# Antibody Fv variants against a PucR helix-turn-helix protein

The target was a PucR C-terminal helix-turn-helix domain-containing protein from Actinomycetes.

Target sequence: MVAGPVVSDLLAATRSAGAAAAGLKACTAWPDAPRPVLADDLLPERAMAGDPAAREQLVEEIYRPLEEAGSALLETLSVYLEQASSLEGAARMLFVHPNTVRYRLRRVTDVTGWSPSDVRSAFTLRIALILGRLADANILP

Starting Fv, numbered sequentially along each chain: VH: QVQLQESGPGLVKPSETLSLTCTVSGFSVSSPLWHWVRQAPGKGLEWLGVILPDGDTDYNTPFTSRLTISVDTSKNQFSLKLSSVTAADTAVYYCARDYRTRLLHWGQGTLVTVSS VL: EIVLTQSPDFQSVTPKEKVTITCRASQSVARVLHWYQQKPDQSPKLLIKHAKYLESGIPSRFSGSGSGTDFTLTINSLEAEDAATYYCQQSQNPIRTFGQGTKLEIK

Backbone model:
Amino acid sequence: MVAGPVVSDLLAATRSAGAAAAGLKACTAWPDAPRPVLADDLLPERAMAGDPAAREQLVEEIYRPLEEAGSALLETLSVYLEQASSLEGAARMLFVHPNTVRYRLRRVTDVTGWSPSDVRSAFTLRIALILGRLADANILP
Amino acid sequence: QVQLQESGPGLVKPSETLSLTCTVSGFSVSSPLWHWVRQAPGKGLEWLGVILPDGDTDYNTPFTSRLTISVDTSKNQFSLKLSSVTAADTAVYYCARDYRTRLLHWGQGTLVTVSS
Amino acid sequence: EIVLTQSPDFQSVTPKEKVTITCRASQSVARVLHWYQQKPDQSPKLLIKHAKYLESGIPSRFSGSGSGTDFTLTINSLEAEDAATYYCQQSQNPIRTFGQGTKLEIK
């Protein structure tokens, strides 16, 4: 049953009734979500559904740490995702060895906990990059 | 709910290998990393190492020559082996699940005593 | 290796008081610093993630602040159940580290 386990885990994983309510609304956007799913697993859907806490989390817990870690992690991640998650493609676009791309992507996982090689995590990372850039441009609501 | 349970011998002789297994139950598609942490009696937490989904590991510097962390996906378990143990390796050993860079789920811990 | 140094090592406190614990990193850990509580004979429990965000189920009297090298955990109105040892932990570096711990006891 799609809604039952999600409701229970969202309440356990959130700090406020507002975040839990936003998670409940957002879970309809990912019908194949694992059961149970945590509120942090739904950050893209929450952000798109208008939850400002989810937008802030994506920027502050993903984008900013990558920005501050340096070593071109943001650039490498962005190119990798644009190159259909191809190490070889990203290496060509960045003019580095594929091992350098592999190392940097492992650093992305270390710094954020979201692996670029996992399809769902790659989606979350892509949304975080977009929101971070919007935040840097002072466009975020 | 995600649950972690450590298992293994509670007594290990000096110079032998300490071997522990963490059995994981529950469901998650988003956590790629699994950790071992220990705590000597009356002391603080000491991070030992982590294993990533691809099998790569990072070990705390003092343990790089003695520590092996491995995963058995068919049994939903991951393991710790620490070779050449001494009394200084007496500690409570915890397994933990990484969730977005933090150790959100912990086992209850198992005491391992290194003694003759 | 990134060394995390907590202060104080130990503090005896009175209920309802405000308690502040600091964590200093030997180099920047950005915001990738987390706080844990450990009561006697229990596993650690996550309190604060990414320096300032409260984990689900943690009372609002706990708060965190800081970035870079200097971090603070605050308990705004101490409860008796808050007697425990508190640890900071960083994940910015592939080699994770814990602070040495701060033990709080009730007077």
């Amino acid at each position: 049953m799609v809604a039952g386990p999600v409701v229970s885990d969202l309440l356990a994983a959130t700090r406020s009734a507002g975040a839990a309510a936003a998670g409940l609304k957002a879970c309809t956007a990912w019908p194949d979500a694992p059961r149970p799913v945590l509120a942090d697993d739904l950050l893209p859907e929450r952000a798109m559904a208008g939850d400002p806490a989810a937008r802030e989390q994506l920027v502050e817990e993903i984008y900013r740490p990558l920005e501050e870690a340096g070593s071109a992690l943001l650039e490498t991640l962005s190119v990798y995702l644009e190159q259909a998650s191809s190490l070889e493609g990203a290496a060509r676009m960045l003019f580095v060895h594929p091992n350098t791309v592999r190392y940097r992507l492992r650093r992305v996982t270390d710094v954020t906990g979201w692996s670029p090689s996992d399809v769902r995590s790659a989606f979350t990372l892509r949304i975080a990059l977009i929101l971070g850039r919007l935040a840097d441009a002072n466009i975020l609501p | 709910q995600v649950q972690l349970q450590e298992s293994g011998p509670g007594l290990v002789k000096p110079s032998e290998t300490l071997s522990l297994t963490c059995t994981v139950s529950g469901f998650s598609v988003s956590s790629p990393l699994w950790h071992w942490v220990r705590q000597a009696p009356g002391k603080g937490l000491e991070w030992l190492g982590v294993i990533l989904p691809d099998g790569d590991t990072d070990y705390n510097t003092p343990f790089t020559s003695r520590l092996t962390i491995s995963v058995d996906t068919s049994k939903n378990q991951f393991s710790l082996k620490l070779s050449s143990v001494t009394a200084a390796d007496t500690a409570v050993y915890y397994c933990a699940r990484d969730y977005r860079t933090r150790l959100l789920h912990w086992g209850q811990g198992t005491l391992v005593t290194v003694s003759s | 290796e990134i060394v995390l140094t907590q202060s104080p090592d130990f503090q005896s406190v009175t209920p309802k008081e405000k308690v502040t614990i600091t964590c200093r990193a030997s180099q920047s850990v950005a915001r990738v610093l987390h706080w844990y509580q450990q009561k006697p004979d229990q596993s650690p429990k996550l309190l604060i993630k990414h320096a300032k965000y409260l984990e689900s189920g943690i009372p609002s009297r706990f708060s965190g602040s800081g970035s870079g090298t200097d971090f603070t955990l605050t308990i705004n109105s101490l409860e008796a159940e808050d007697a425990a040892t508190y640890y900071c932990q960083q994940s910015q570096n592939p080699i994770r580290t814990f602070g040495q711990g701060t033990k709080l006891e009730i007077k």

Every structure and binding effect described here was predicted by computation, not measured.

## Step 1: heavy Y99→F + light L54→T

In the starting design, which served as the first reference, heavy Y99 in CDR-H3 lay against target L38 and D40 and hydrogen-bonded to D41. Light L54 in CDR-L2 rested on target R15.

Together, the changes made for a worse predicted binder, and neither was kept. No reliable pose emerged. Phenylalanine lacks the hydroxyl that probably bonded to target D41, and threonine offers less nonpolar surface than leucine, so either could have been responsible.

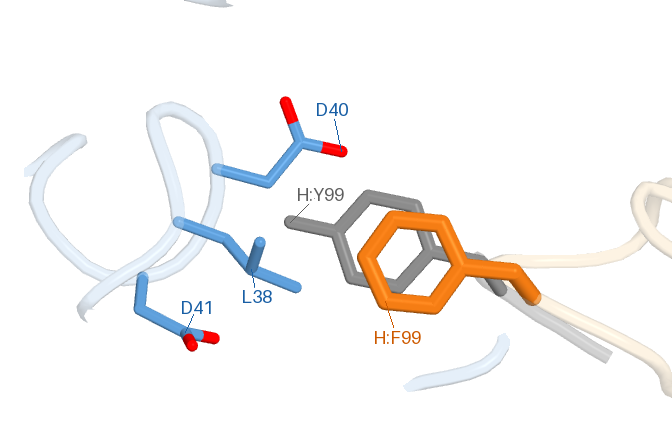
Heavy Y99→F, with the old side chain in gray, the new one in orange, and target L38, D40 and D41 in blue. Each close-up shows one of several predicted models, with close polar atoms joined by dashes; the discussion ignores those that don't recur across predictions.

## Step 2: heavy R100→M + light A30→H

Heavy R100 in CDR-H3 formed a salt bridge with target D41, hydrogen-bonded to the G113 backbone and leaned on W114. Light A30 in CDR-L1 touched target E68.

Given this pair, the model expected greatly diminished binding, so the reference stood. The variant could not be placed with confidence. Methionine is long but has neither arginine's charge nor its hydrogen-bond donors, a plausible cost, although the bulkier histidine may also have contributed.

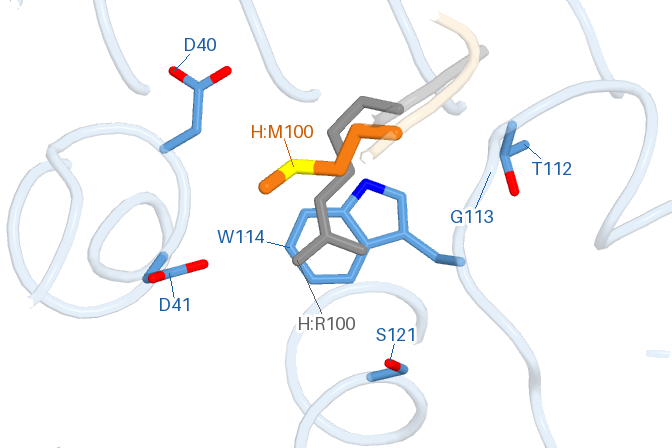
Heavy R100→M among target D40, D41, T112, G113, W114 and S121.

## Step 3: light H50→R

Light H50 in CDR-L2 sat against target E61. Of the reference and the arginine variant, the better predicted binder was the reference, by a wide margin.

There was no dependable pose to inspect. Arginine beside a glutamate looks attractive on paper, but it needs room and a suitable angle. This position may have accommodated a compact ring much more easily than a long side chain.

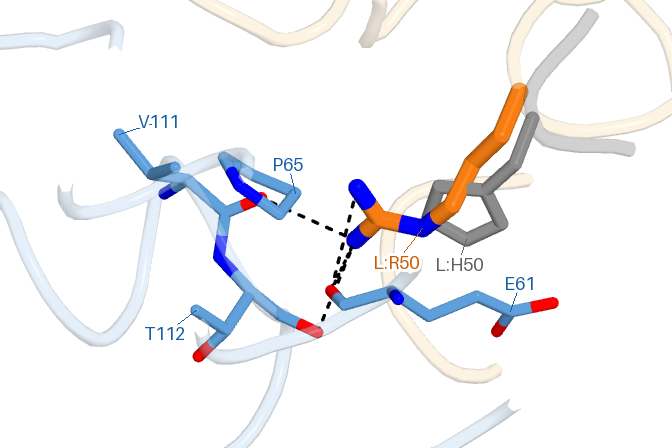
Light H50→R with target E61, P65, V111 and T112.

## Step 4: heavy R100→G + light S91→G

Heavy R100 engaged target D41, G113 and W114, whereas light S91 in CDR-L3 only grazed target D110. The two glycines made for a far worse binder in the prediction and were dropped.

The binding geometry was left uncertain. Both variants lacking heavy R100 fared badly, which pointed to that arginine without isolating it. Glycine could also have loosened either loop.

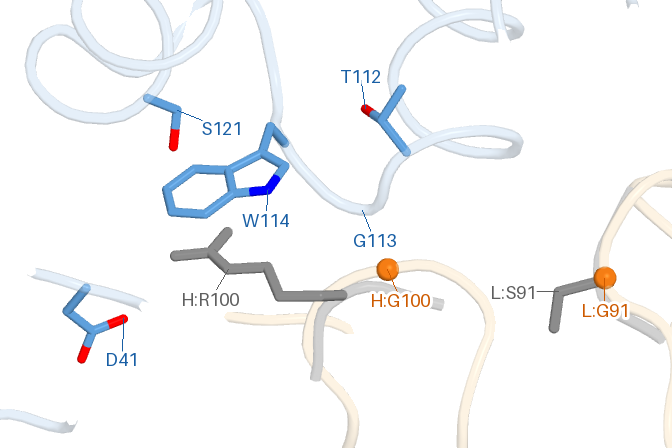
Heavy R100→G + light S91→G, overlaid on the reference pose, with target D41, T112, G113, W114 and S121.

## Step 5: heavy V29→L + light S56→Q

Heavy V29 in CDR-H1 had no consistent contact with the target, and light S56 in CDR-L2 brushed target T14 and R15. With both changes, binding was expected to be essentially unaltered, and the reference stayed.

Heavy L29 remained out of contact. Light Q56 settled against target A13 and T14 and hydrogen-bonded to the A13 backbone. That bond may have gained little over the bonds to water it replaced.

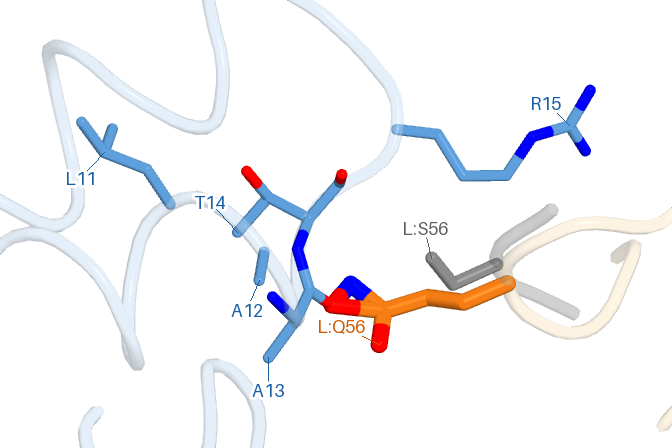
Light S56→Q alongside target L11 through R15.

## Step 6: light Q92→E

Light Q92 in CDR-L3 hydrogen-bonded through its backbone to target R107. Between this variant and the reference, the prediction favored the reference.

The variant had no trustworthy pose. Glutamate is nearly the same shape as glutamine, so charge was the likely problem. Repulsion from nearby target E68, or the cost of burying an acid, could have outweighed any attraction to R107.

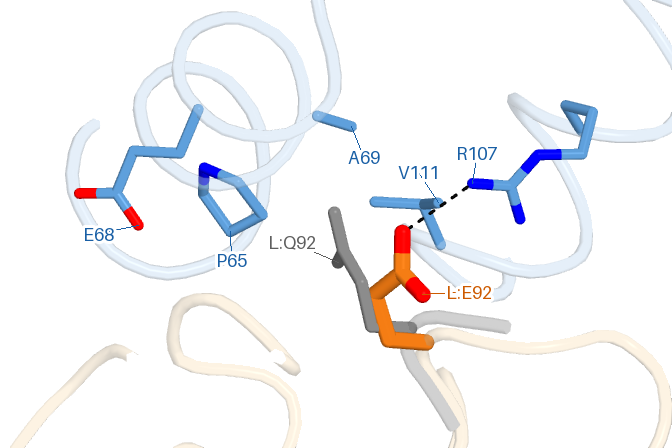
Light Q92→E with target P65, E68, A69, R107 and V111.

## Step 7: light Y53→L

Light Y53 in CDR-L2 hydrogen-bonded to target E56 and lay across E56 and E60. Leucine made for a worse modelled binder and was set aside.

Its contacts could not be assigned reliably. A purely nonpolar side chain cannot donate a hydrogen bond, which probably made it a poor partner for this acidic patch.

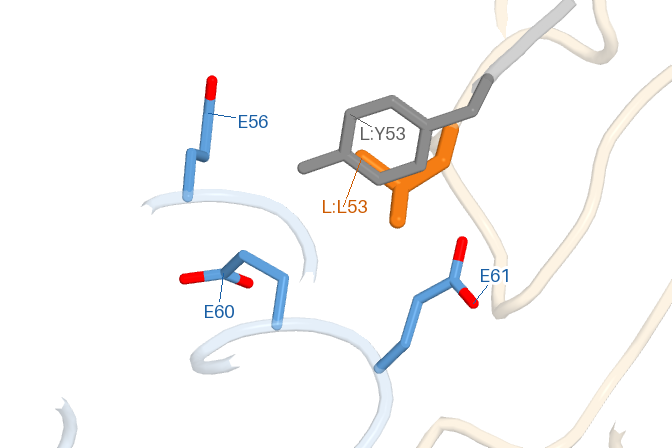
Light Y53→L beside target E56, E60 and E61.

## Step 8: light Q92→F

This change returned to light Q92 and its backbone hydrogen bond to target R107. Given phenylalanine, the model expected greatly improved binding, and the variant became the reference.

Light F92 kept the backbone bond and nestled against target A69 and V111. Elsewhere, light K49 in the framework gained a salt bridge with target E61. The ring apparently covered a nonpolar patch that neither glutamine nor glutamate suited.

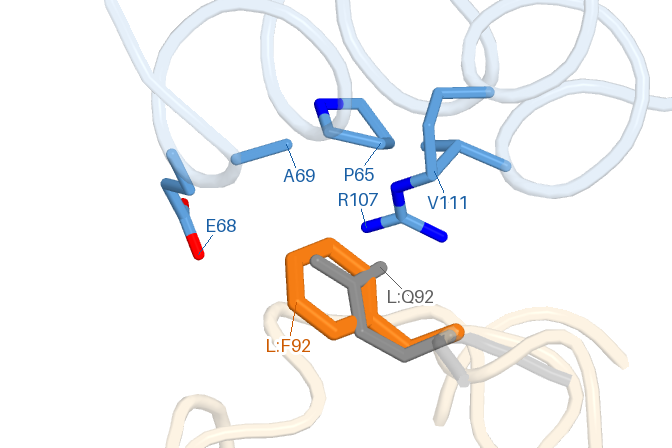
Light Q92→F with target P65, E68, A69, R107 and V111.

## Step 9: light V32→F

Light V32 in CDR-L1 rested on target P65. Of the new reference and this variant, the reference was by far the better computed binder.

No convincing pose was found. Valine already reached the proline, so a much larger ring probably crowded the target helix or the neighboring binder loops.

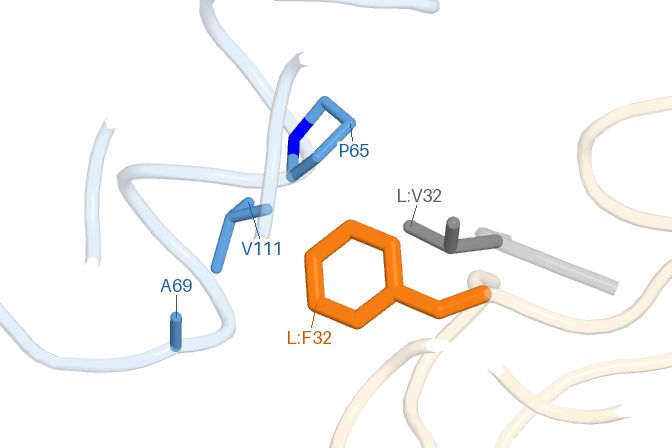
Light V32→F near target P65, A69 and V111.

## Step 10: heavy R97→Y

Heavy R97, at the base of CDR-H3, made only glancing contact with target L38. Tyrosine made for a practically unchanged predicted binder and was not adopted.

Heavy Y97 found no lasting partner on the target. With so little contact beforehand, there was presumably little to lose.

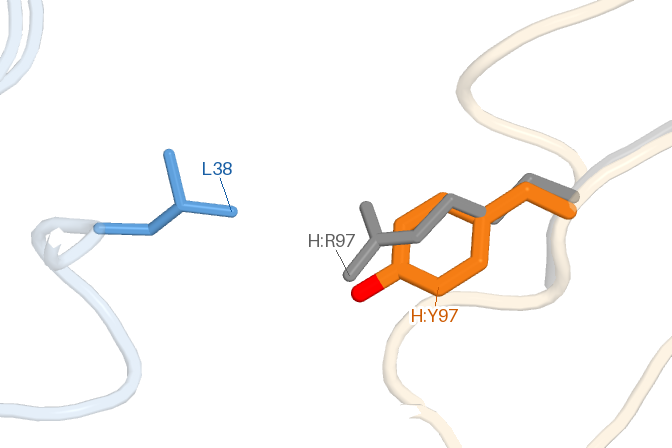
Heavy R97→Y with target L38.

## Step 11: heavy G26→S

Heavy G26 in CDR-H1 just skimmed target P36. With serine there, the model expected about the same binding, and the reference was retained.

Heavy S26 made no regular contact with the target. The position seemed too peripheral for a small side chain to matter.

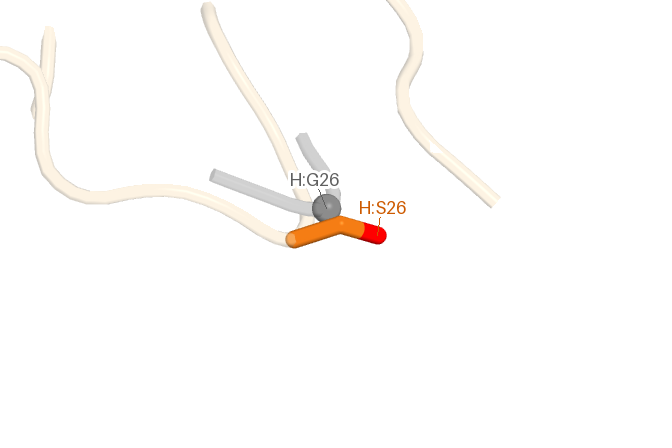
Heavy G26→S, with no target residue near enough to be drawn.

## Step 12: light R96→F

Light R96 in CDR-L3 had formed a salt bridge with target D110 in the starting design, though it only grazed that residue in the current reference. Of the two designs compared here, the better predicted binder was the reference.

Light F96 had no stable hold on the target. So faint a lost contact did not fully explain the result, but arginine may have supplied longer-range attraction to target D110.

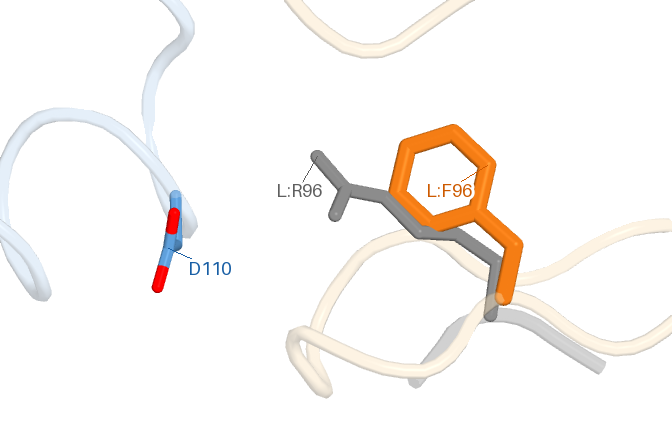
Light R96→F with target D110.

## Step 13: heavy Y99→K + light S56→G

Heavy Y99 lay on target L38 and D40 and hydrogen-bonded to both the side chain and backbone of D41. Light S56 now touched target A13 and T14, bonding to the T14 backbone. The pair made for a much worse modelled binder and was discarded.

Heavy K99 scarcely reached target L38 and D40, light G56 fell out of contact, and light K49 lost its bridge to target E61. Positive charge seemed a poor substitute for tyrosine's ring and hydroxyl, although the glycine's share could not be separated.

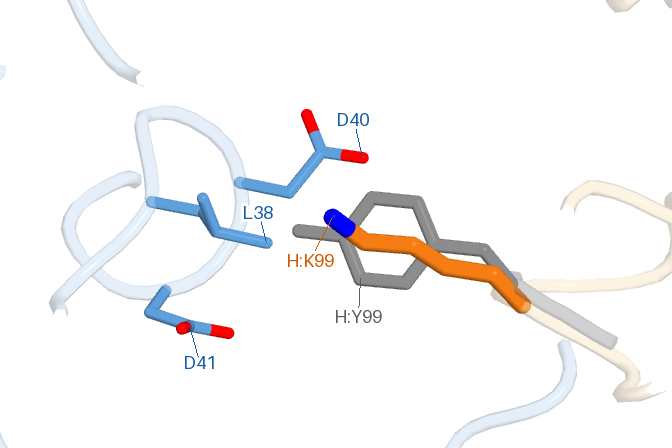
Heavy Y99→K beside target L38, D40 and D41.

## Step 14: light Y53→R

In this reference, light Y53 leaned on target E56 and hydrogen-bonded to it. Given arginine, the model expected improved binding, and the change joined light F92 in a new reference.

Light R53 formed salt bridges with target D40 and E61 and lay along Q57, while light K49 lost its bridges to the same acids. Light S28 gained a hydrogen bond to target E68, and light A30 and F92 both reached target P65. Heavy Y99 lost its bond to the target D41 backbone.

Arginine's reach, charge and donors probably suited this acidic surface better than tyrosine's hydroxyl, while leucine had offered no polar group at all.

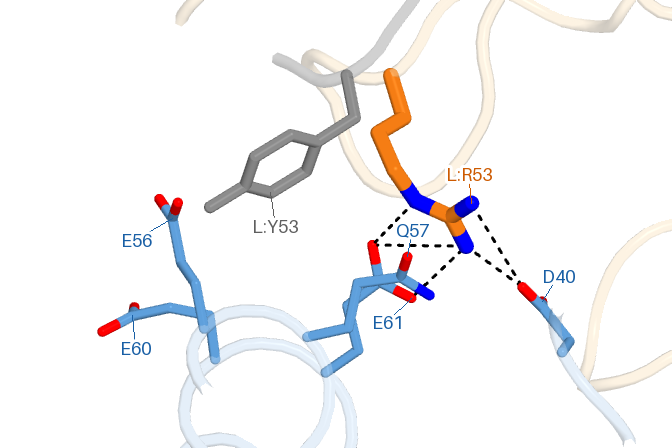
Light Y53→R among target D40, E56, Q57, E60 and E61.

## Step 15: heavy R102→H + light R31→V

Heavy R102 in CDR-H3 formed a salt bridge with target D40. Light R31 in CDR-L1 lay against target E60 and formed a salt bridge with it. Of the reference and this variant, the better predicted binder was the variant, so both changes were carried forward.

Heavy H102 had no persistent target contact, and light V31 only brushed target E60, E61 and P65. Light K52 gained a salt bridge with target E56. These contacts did not readily explain the gain. Removing arginines might have eased crowding among the binder's positive charges, but neither change was tested alone.

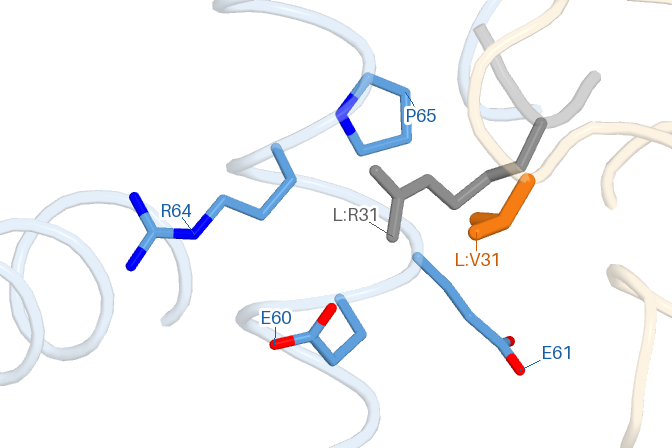
Light R31→V with target E60, E61, R64 and P65.

## Step 16: light L54→F

Light L54 had no sustained target contact in this reference. Phenylalanine made for an essentially unchanged predicted binder and was not kept.

Light F54 did lie against target R15, but that contact was perhaps too exposed to contribute much.

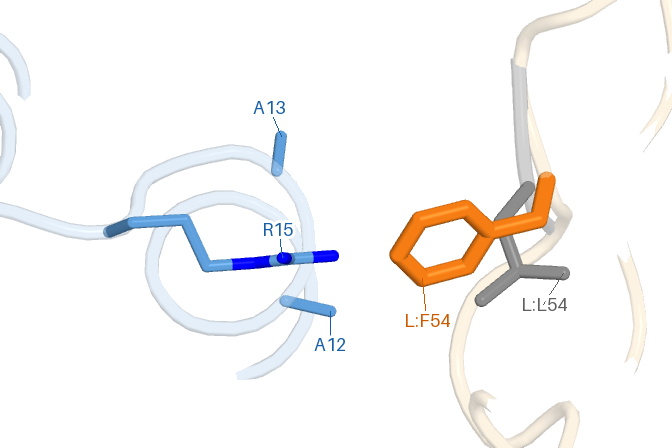
Light L54→F near target A12, A13 and R15.

## The best design

The best design came from step 15 and carried heavy R102→H + light R31→V + light Y53→R + light Q92→F. It was predicted to bind far better than the start, with a confidently modelled interface.

Its sequence: VH: QVQLQESGPGLVKPSETLSLTCTVSGFSVSSPLWHWVRQAPGKGLEWLGVILPDGDTDYNTPFTSRLTISVDTSKNQFSLKLSSVTAADTAVYYCARDYRTHLLHWGQGTLVTVSS VL: EIVLTQSPDFQSVTPKEKVTITCRASQSVAVVLHWYQQKPDQSPKLLIKHAKRLESGIPSRFSGSGSGTDFTLTINSLEAEDAATYYCQQSFNPIRTFGQGTKLEIK

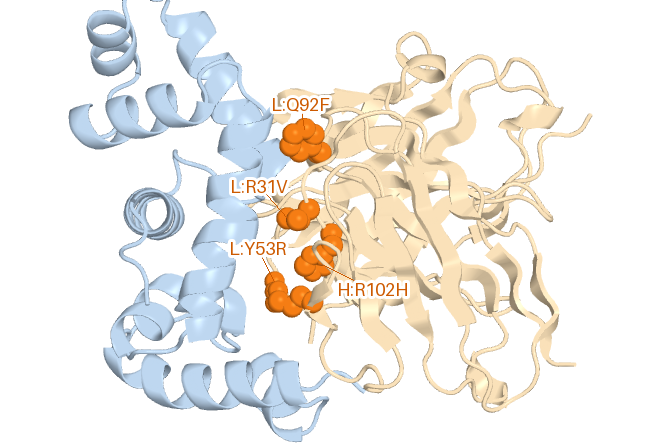
The whole final complex, with the target in pale blue, the binder in pale orange and the side chains that differ from the start as orange spheres.

## What the predictions favored for this target

The predictions favored an aromatic ring at light 92, covering target P65, A69 and V111 while its backbone bonded to R107. They also favored well-placed positive charges against this largely acidic site: light R53 with target D40 and E61, light R96 with target D110, and probably heavy R100 with target D41. Tyrosine looked preferable at heavy 99, although it and heavy R100 were only ever changed alongside other residues.

Light 32 and light 50 did best with their compact valine and histidine, facing target P65 and E61 respectively. In the final model, heavy L52, D54 and D56 gathered around target R106, but those positions went untested.

The changes to avoid, by these predictions, were a bulky ring at light 32, arginine at light 50, an acid at light 92, and nonpolar replacements at light 53 or light 96. Extra contacts around target A13 to R15 brought no clear benefit, and the salt bridges from heavy 102 and light 31 could be given up together. Where a charge sat seemed to matter more than how much charge the binder carried.